Scientist: The target is a DUF2520 domain-containing protein from Pseudomonadota: MTLLVNIIGAGHLGKTIGHLLVKNKLVKIGSICNRSETSSINAIKFIGQGKYCPTINELPHADITFITTPDDLISVTCEELSKNKFIKKGSVVLHCSGSITSDALISVKERGCYVASVHPMRSFAKPELSVEQYAGTYCAIEGDKEAFPYVHSLFNSIGSITYEIDKIKKSSYHAAGVFASNYLVTLAQQALSCMKEAGVENEMAMHVITNIMRGTVSNLEKTLSPEQSLTGPIKRGDISTIMKHIESLTDVEQKHLYSTLGKATLHLTDHNTVKKDKITNALAVRDEDLLNNSIPFFKSRL

The starting minibinder is: IKLERLLFFIEMPLKRIAELREELAEVEREERRSRRRSSPYGSPYRRREYERAKRILRKQLKNAIDNLEELIEMAEEKMS

Structure prediction before any mutation:
Amino acid sequence: MTLLVNIIGAGHLGKTIGHLLVKNKLVKIGSICNRSETSSINAIKFIGQGKYCPTINELPHADITFITTPDDLISVTCEELSKNKFIKKGSVVLHCSGSITSDALISVKERGCYVASVHPMRSFAKPELSVEQYAGTYCAIEGDKEAFPYVHSLFNSIGSITYEIDKIKKSSYHAAGVFASNYLVTLAQQALSCMKEAGVENEMAMHVITNIMRGTVSNLEKTLSPEQSLTGPIKRGDISTIMKHIESLTDVEQKHLYSTLGKATLHLTDHNTVKKDKITNALAVRDEDLLNNSIPFFKSRL
Amino acid sequence: IKLERLLFFIEMPLKRIAELREELAEVEREERRSRRRSSPYGSPYRRREYERAKRILRKQLKNAIDNLEELIEMAEEKMS
């Protein structure tokens, strides 16, 4: 007996997951329903199974239905699916958005389906590479508890590491990904700016920066504790070094970023209140620096 | 989902557990071979790669075992 899976909106993510399910011989892909026939046929070719279905209303029954459309189409797609006369109670319907909750699937839940959201924390920009690199991907799950064992089983089988999150706090979950990934890239750009100011060529600077970042991530993996992984002048309470850094930064927005990160970093330390106050004062961005980078409004009036 | 389909879902984590045990054993064999080939000044980077791979596989194994337990509990409930 083989599970039957339908996919609505098989884009890069849906194609990748579908391909892995077929490659591992875990399911039968029944129908694929994209917005266009061409897109559906391309998805079927990449996945290696499935039949084009031109409308959601005509989708045959499936044990599990993936809604992997863009986020803004999930709710509307689900409402259309809820009117399908072949849908059966106890089937599972899921989406893969990191920002929208499983509540977007309420209309099929009212038909007796179990609903869930499964978010693979990775990029799917190139499906061919995504398939190769998928194993070990962390996947956050939220939704109906009745769906969880089925969703865990399916996604673990393709190499995911599944875990459950609080649906009510999903925005906080999504923000964690932005801090850990997007803002890491932003920090690399800030470090690159400092290295280039110090006369280091772009390529060498990026080699040094990425090597340091790799070491920091390795330490975080070892300790599982940001507090135990912290080094540098704030950890040591080195006021003089902090002041020299602030003075050396030429861009006022970079000074503010350094200061804001420094205050957050201070919370990772066990310094007493007096020391924390001194460090906070050393991190302060002076009003004179702000004025020097503002529009020269006051100068023009003189 | 009917009991018959639920029993099929139980087969998935059982197969996954067997696969993960084999993958973990292979990483451990590769780690042993690497140590025998290493100079006294061998690379800490390669050691960390093996440690990371084992950590990921052990987490996947734990998840598969937990998933199996949940599915068995659901099957017991449906038989009552």

All structures and binding effects here are computed predictions, not measurements.

Would one expect R52K+Q60R to bind less well than the starting design, our baseline?

Colleague: Yes, weaker binding is expected. The binder's Arg52 forms a salt bridge with target Glu221, while its Gln60 hydrogen-bonds to the target's Gly159 backbone and rests against Ile161. The mutant cannot be placed reliably, so its contacts are unknown, and neither mutation can be blamed alone.

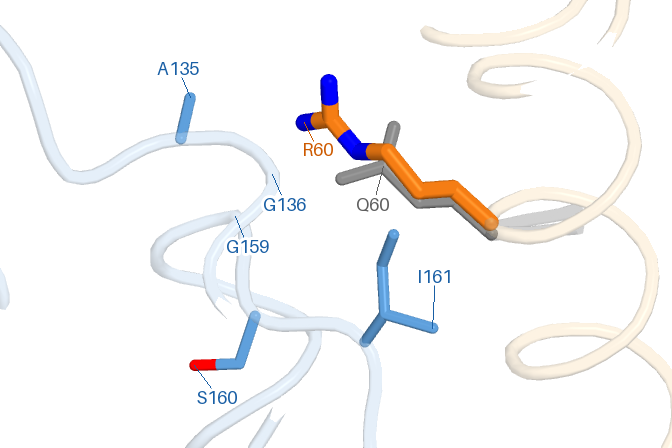
Q60R is shown near target Gly159 and Ile161, with the old side chain gray, the new one orange and target residues blue. Throughout, dashed lines are the polar contacts of just the one model drawn; some don't hold up in repeat predictions, and the text doesn't count them.

Scientist: Is R55Q+M74E an improvement or a regression?

Colleague: A large predicted regression. Binder Arg55 pairs with target Glu221, and binder Met74 lies against target Pro149 and Tyr150. No dependable binding arrangement emerges for the mutant. Losing a charge pair could hurt, as could putting a carboxylate against those rings.

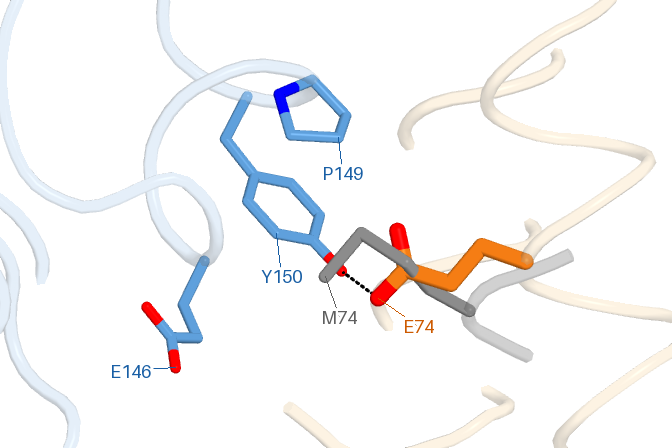
M74E is shown with target Glu146, Pro149 and Tyr150.

Scientist: Is R48F a weaker or stronger partner?

Colleague: Neither, by prediction, so the baseline stays. Binder Arg48 only grazes target Ser218, and phenylalanine merely brushes Ser218 and Glu221, apparently too peripheral to bury its ring usefully. Binder Leu71 also loses contact with target Tyr150.

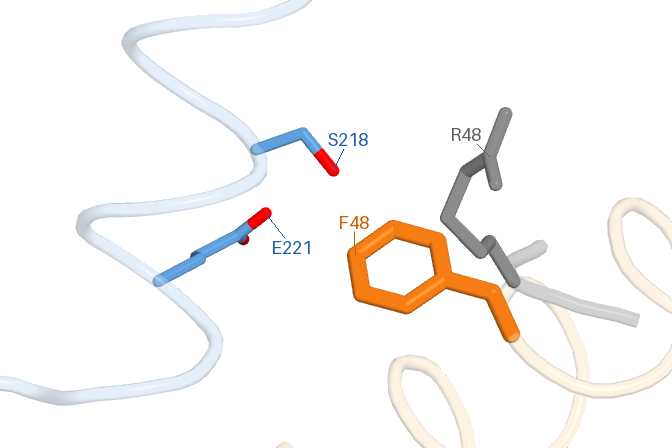
R48F is shown with target Ser218 and Glu221.

Scientist: Does F8Y raise, lower or preserve binding?

Colleague: It preserves predicted binding and is not kept. Binder Phe8, in the first helix, lies against target Met1, Thr2 and Leu3. Tyrosine keeps only Leu3 but adds a hydrogen bond to the target's Leu26 backbone, while binder Phe9 loses target Ile64. The new bond may offset the lost packing.

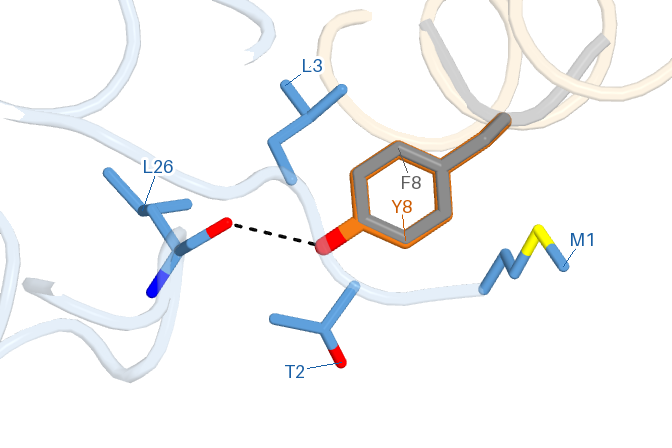
F8Y is shown with target Met1, Thr2, Leu3 and Leu26.

Scientist: Would Q60T outcompete the baseline?

Colleague: No, it is predicted to lose, and its position on the target is uncertain. Threonine is shorter than the binder's glutamine and may not reach the target's Gly159 backbone. Arginine here was also part of a losing mutant, which fits a preference for glutamine's length and neutral amide.

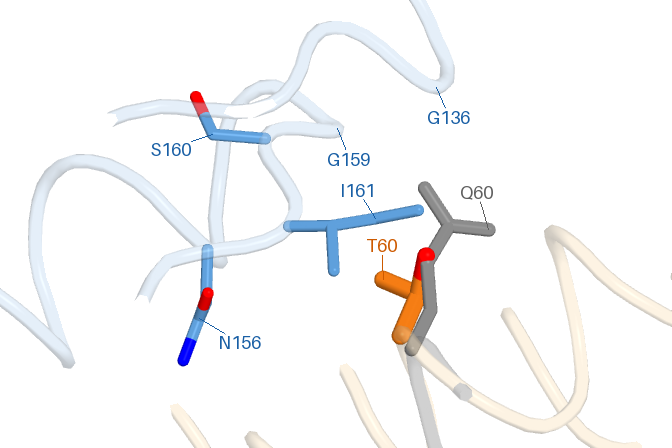
Q60T is shown with target Gly159, Ser160 and Ile161.

Scientist: Does E70Q give the target a stronger partner?

Colleague: No, an equivalent one in the predictions, so Glu70 stays. This second-helix binder residue leans on target Pro149, whereas glutamine only skims Pro149, His152 and Glu164. Binder Phe9 and Leu71 also shed some contacts. The negative charge seems dispensable.

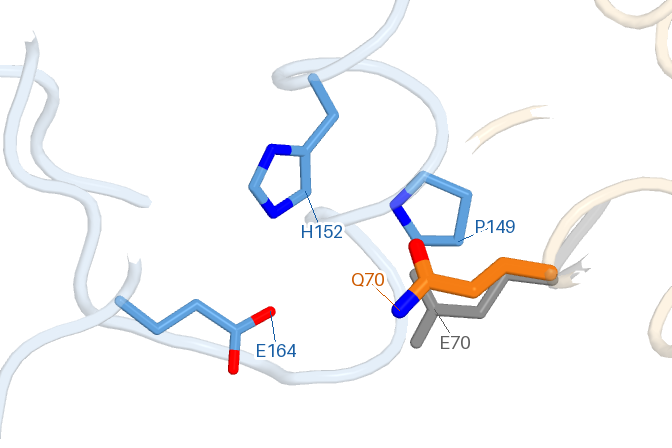
E70Q is shown with target Pro149, His152 and Glu164.

Scientist: Would one anticipate weaker binding from F9G+R55H?

Colleague: Yes, far weaker binding is predicted, with no trustworthy placement. Binder Phe9 nestles against target Leu3, Ile64 and Tyr150, and its backbone hydrogen-bonds to Ser153. Glycine removes the ring and may loosen the helix, while histidine is a poor substitute for Arg55's salt bridge to target Glu221. Both mutants that alter Arg55 fare badly, so the loss cannot be pinned on Phe9 alone.

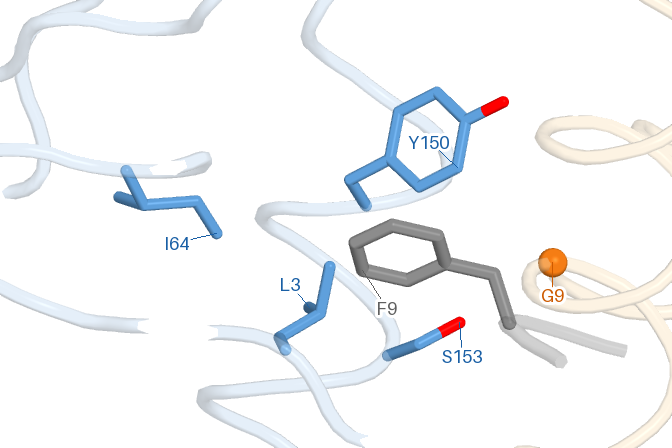
F9G is shown with target Leu3, Ile64, Tyr150 and Ser153.

Scientist: In terms of binding, is M12A a step forward or back?

Colleague: A step back, as computed. Binder Met12 reaches from the first helix to target Leu3, Leu26, Ser153 and Leu154. The mutant's contacts are unresolved, but alanine's methyl group is probably too small to cover this leucine-rich patch.

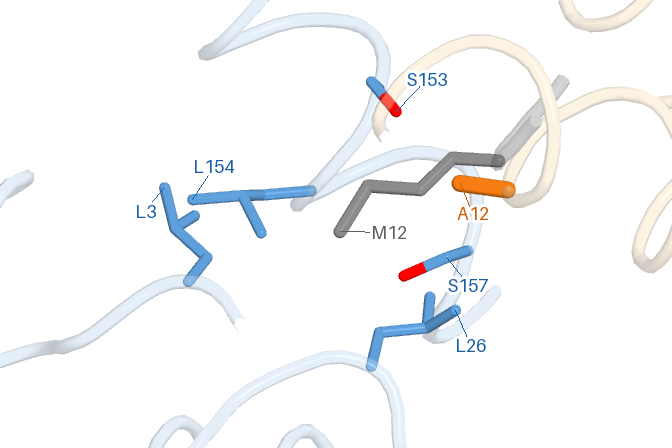
M12A is shown with target Leu3, Leu26, Ser153 and Leu154.

Scientist: Does R16K make a weaker or stronger partner?

Colleague: Apparently neither, in the predictions, and the starting design remains the baseline. Binder Arg16 hydrogen-bonds to the backbone of target Asn156, whereas lysine lies along Asn156 and Ser157. Packing seems able to stand in for that bond.

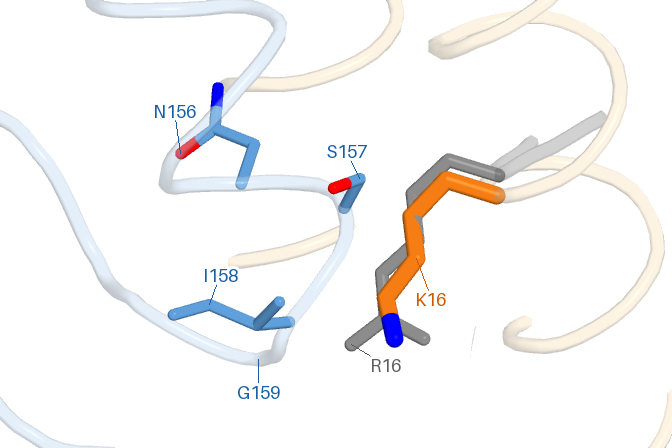
R16K is shown with target Asn156 and Ser157.

Scientist: Is binding raised, lowered or preserved by N63S?

Colleague: Predicted binding rises greatly, and this mutant becomes the baseline. Binder Asn63, in the second helix, hydrogen-bonds to the backbone of Thr162 in a target strand. Serine keeps that bond, adds others to target Asn156 and Thr162, and fits against Ile161. Its shorter side chain plausibly lets the helix settle closer while the hydroxyl finds partners.

Elsewhere, binder Ile1 gains target Pro149, and binder Arg5 gains packing and a hydrogen bond with target Tyr150. The binder's Leu6 lets go of that tyrosine, and its Phe9 loses target Ile64 and the bond to Ser153, so the effect may extend beyond one site.

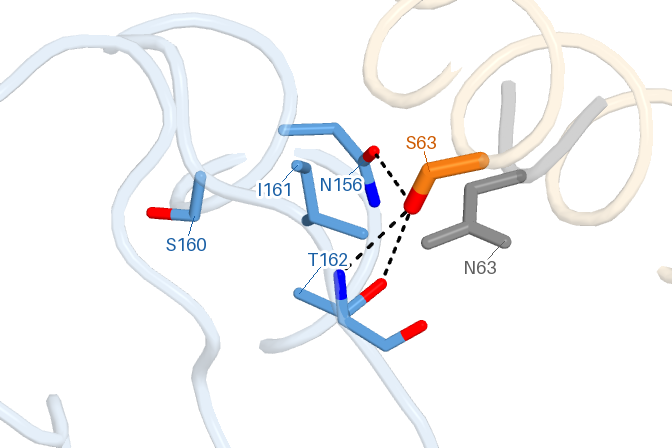
N63S is shown with target Asn156, Ile161 and Thr162.

Scientist: Would adding R16L+K59M outcompete this baseline?

Colleague: Yes, it is predicted to, and both mutations are carried forward. Binder Leu16 gives up arginine's hydrogen bond to the target's Asn156 backbone, packing against that residue instead and still against Ser157. Binder Met59 drops lysine's hydrogen bond to target Tyr138 but stays on Ile161. Binder Gln60 also regains its bond to target Gly159 and leaves Gly136. Uncharged side chains may be cheaper to bury here, though neither mutation is tested alone.

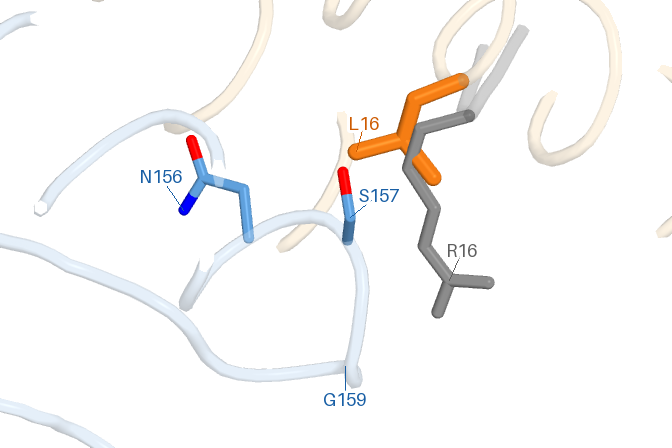
R16L is shown with target Asn156, Ser157 and Gly159.

Scientist: Does the target get a stronger partner with I56T?

Colleague: No, the modelled binding is equivalent, and Ile56 stays. Either side chain at this second-helix binder position makes only glancing contact with target Gly136 and Ile161. Binder Arg52 recovers its salt bridge to target Glu221 without a net benefit, hinting that this pair matters little.

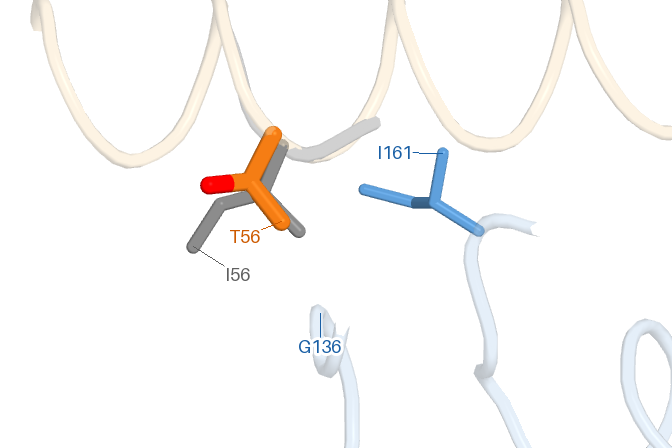
I56T is shown with target Gly136 and Ile161.

Scientist: Would one expect Y45N to bind less well than the baseline?

Colleague: No, comparable binding is expected, and it is not adopted. Neither tyrosine nor asparagine at this spot in the binder's second helix keeps a lasting contact with the target, which probably explains the indifference.

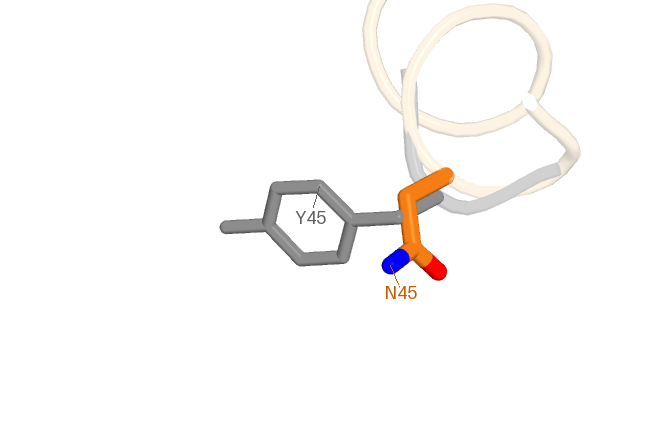
Y45N is shown with no target residue close enough to draw.

Scientist: Is P13T an improvement or a regression?

Colleague: A predicted improvement, and it is kept. Binder Pro13 has no persistent target contact, and threonine only grazes target Ser153, so direct contact explains little. Proline lacks the backbone NH that a helix uses for hydrogen bonding, and replacing it may steady the first helix. Nearby, binder Arg5 gains target Leu3 and binder Met12 gains target Leu26, while binder Glu4 loses target Met1.

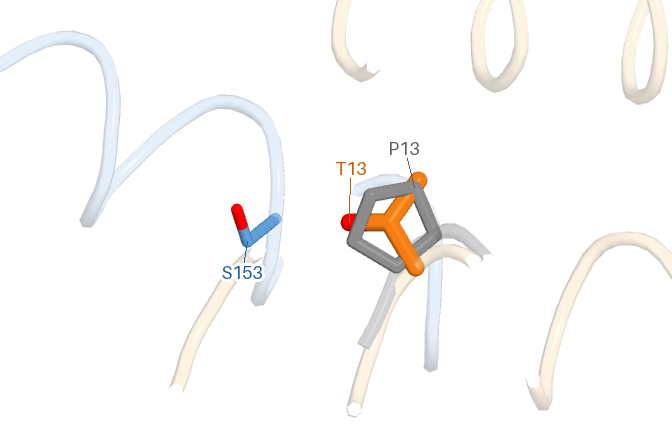
P13T is shown with target Ser153.

Scientist: Which design is best overall?

Colleague: The one carrying P13T+R16L+K59M+N63S, predicted to bind far better than the start and with a confidently modelled interface: IKLERLLFFIEMTLKLIAELREELAEVEREERRSRRRSSPYGSPYRRREYERAKRILRMQLKSAIDNLEELIEMAEEKMS

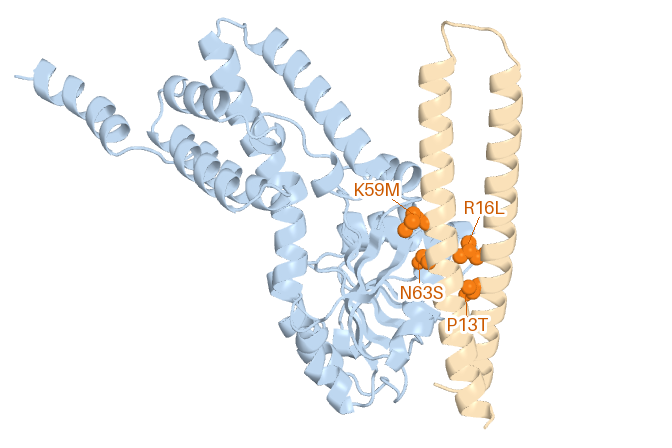
The final complex is shown with the target pale blue, the binder pale orange and the side chains that differ from the start as orange spheres.

Scientist: What does this target want from a binder?

Colleague: The predictions favor substantial nonpolar side chains over the target's Leu3, Leu26, Pro149, Tyr150 and Leu154. The binder supplies Phe8, Phe9 and Met12 from its first helix and Leu71 and Met74 from its second, with tyrosine tolerated at position 8. Alongside, binder Arg5 pairs with target Asp63.

Around target Asn156 and Gly159 to Thr162, they favor neutral hydrogen-bonding groups of suitable length: a small serine at binder position 63, the largest single gain, and a longer glutamine at 60. Binder Asn67 adds a bond to target Ser153. Leucine at binder position 16 and methionine at 59 are favored as a pair, and threonine is preferred to proline at 13.

They argue against trimming binder Met12 to alanine or Gln60 to threonine. Less certainly, since these changes come in pairs, they warn against removing Phe9's ring, placing a charge at 60 or 74, or replacing Arg55. The substitutions at binder positions 45, 48, 56 and 70 offer no predicted gain.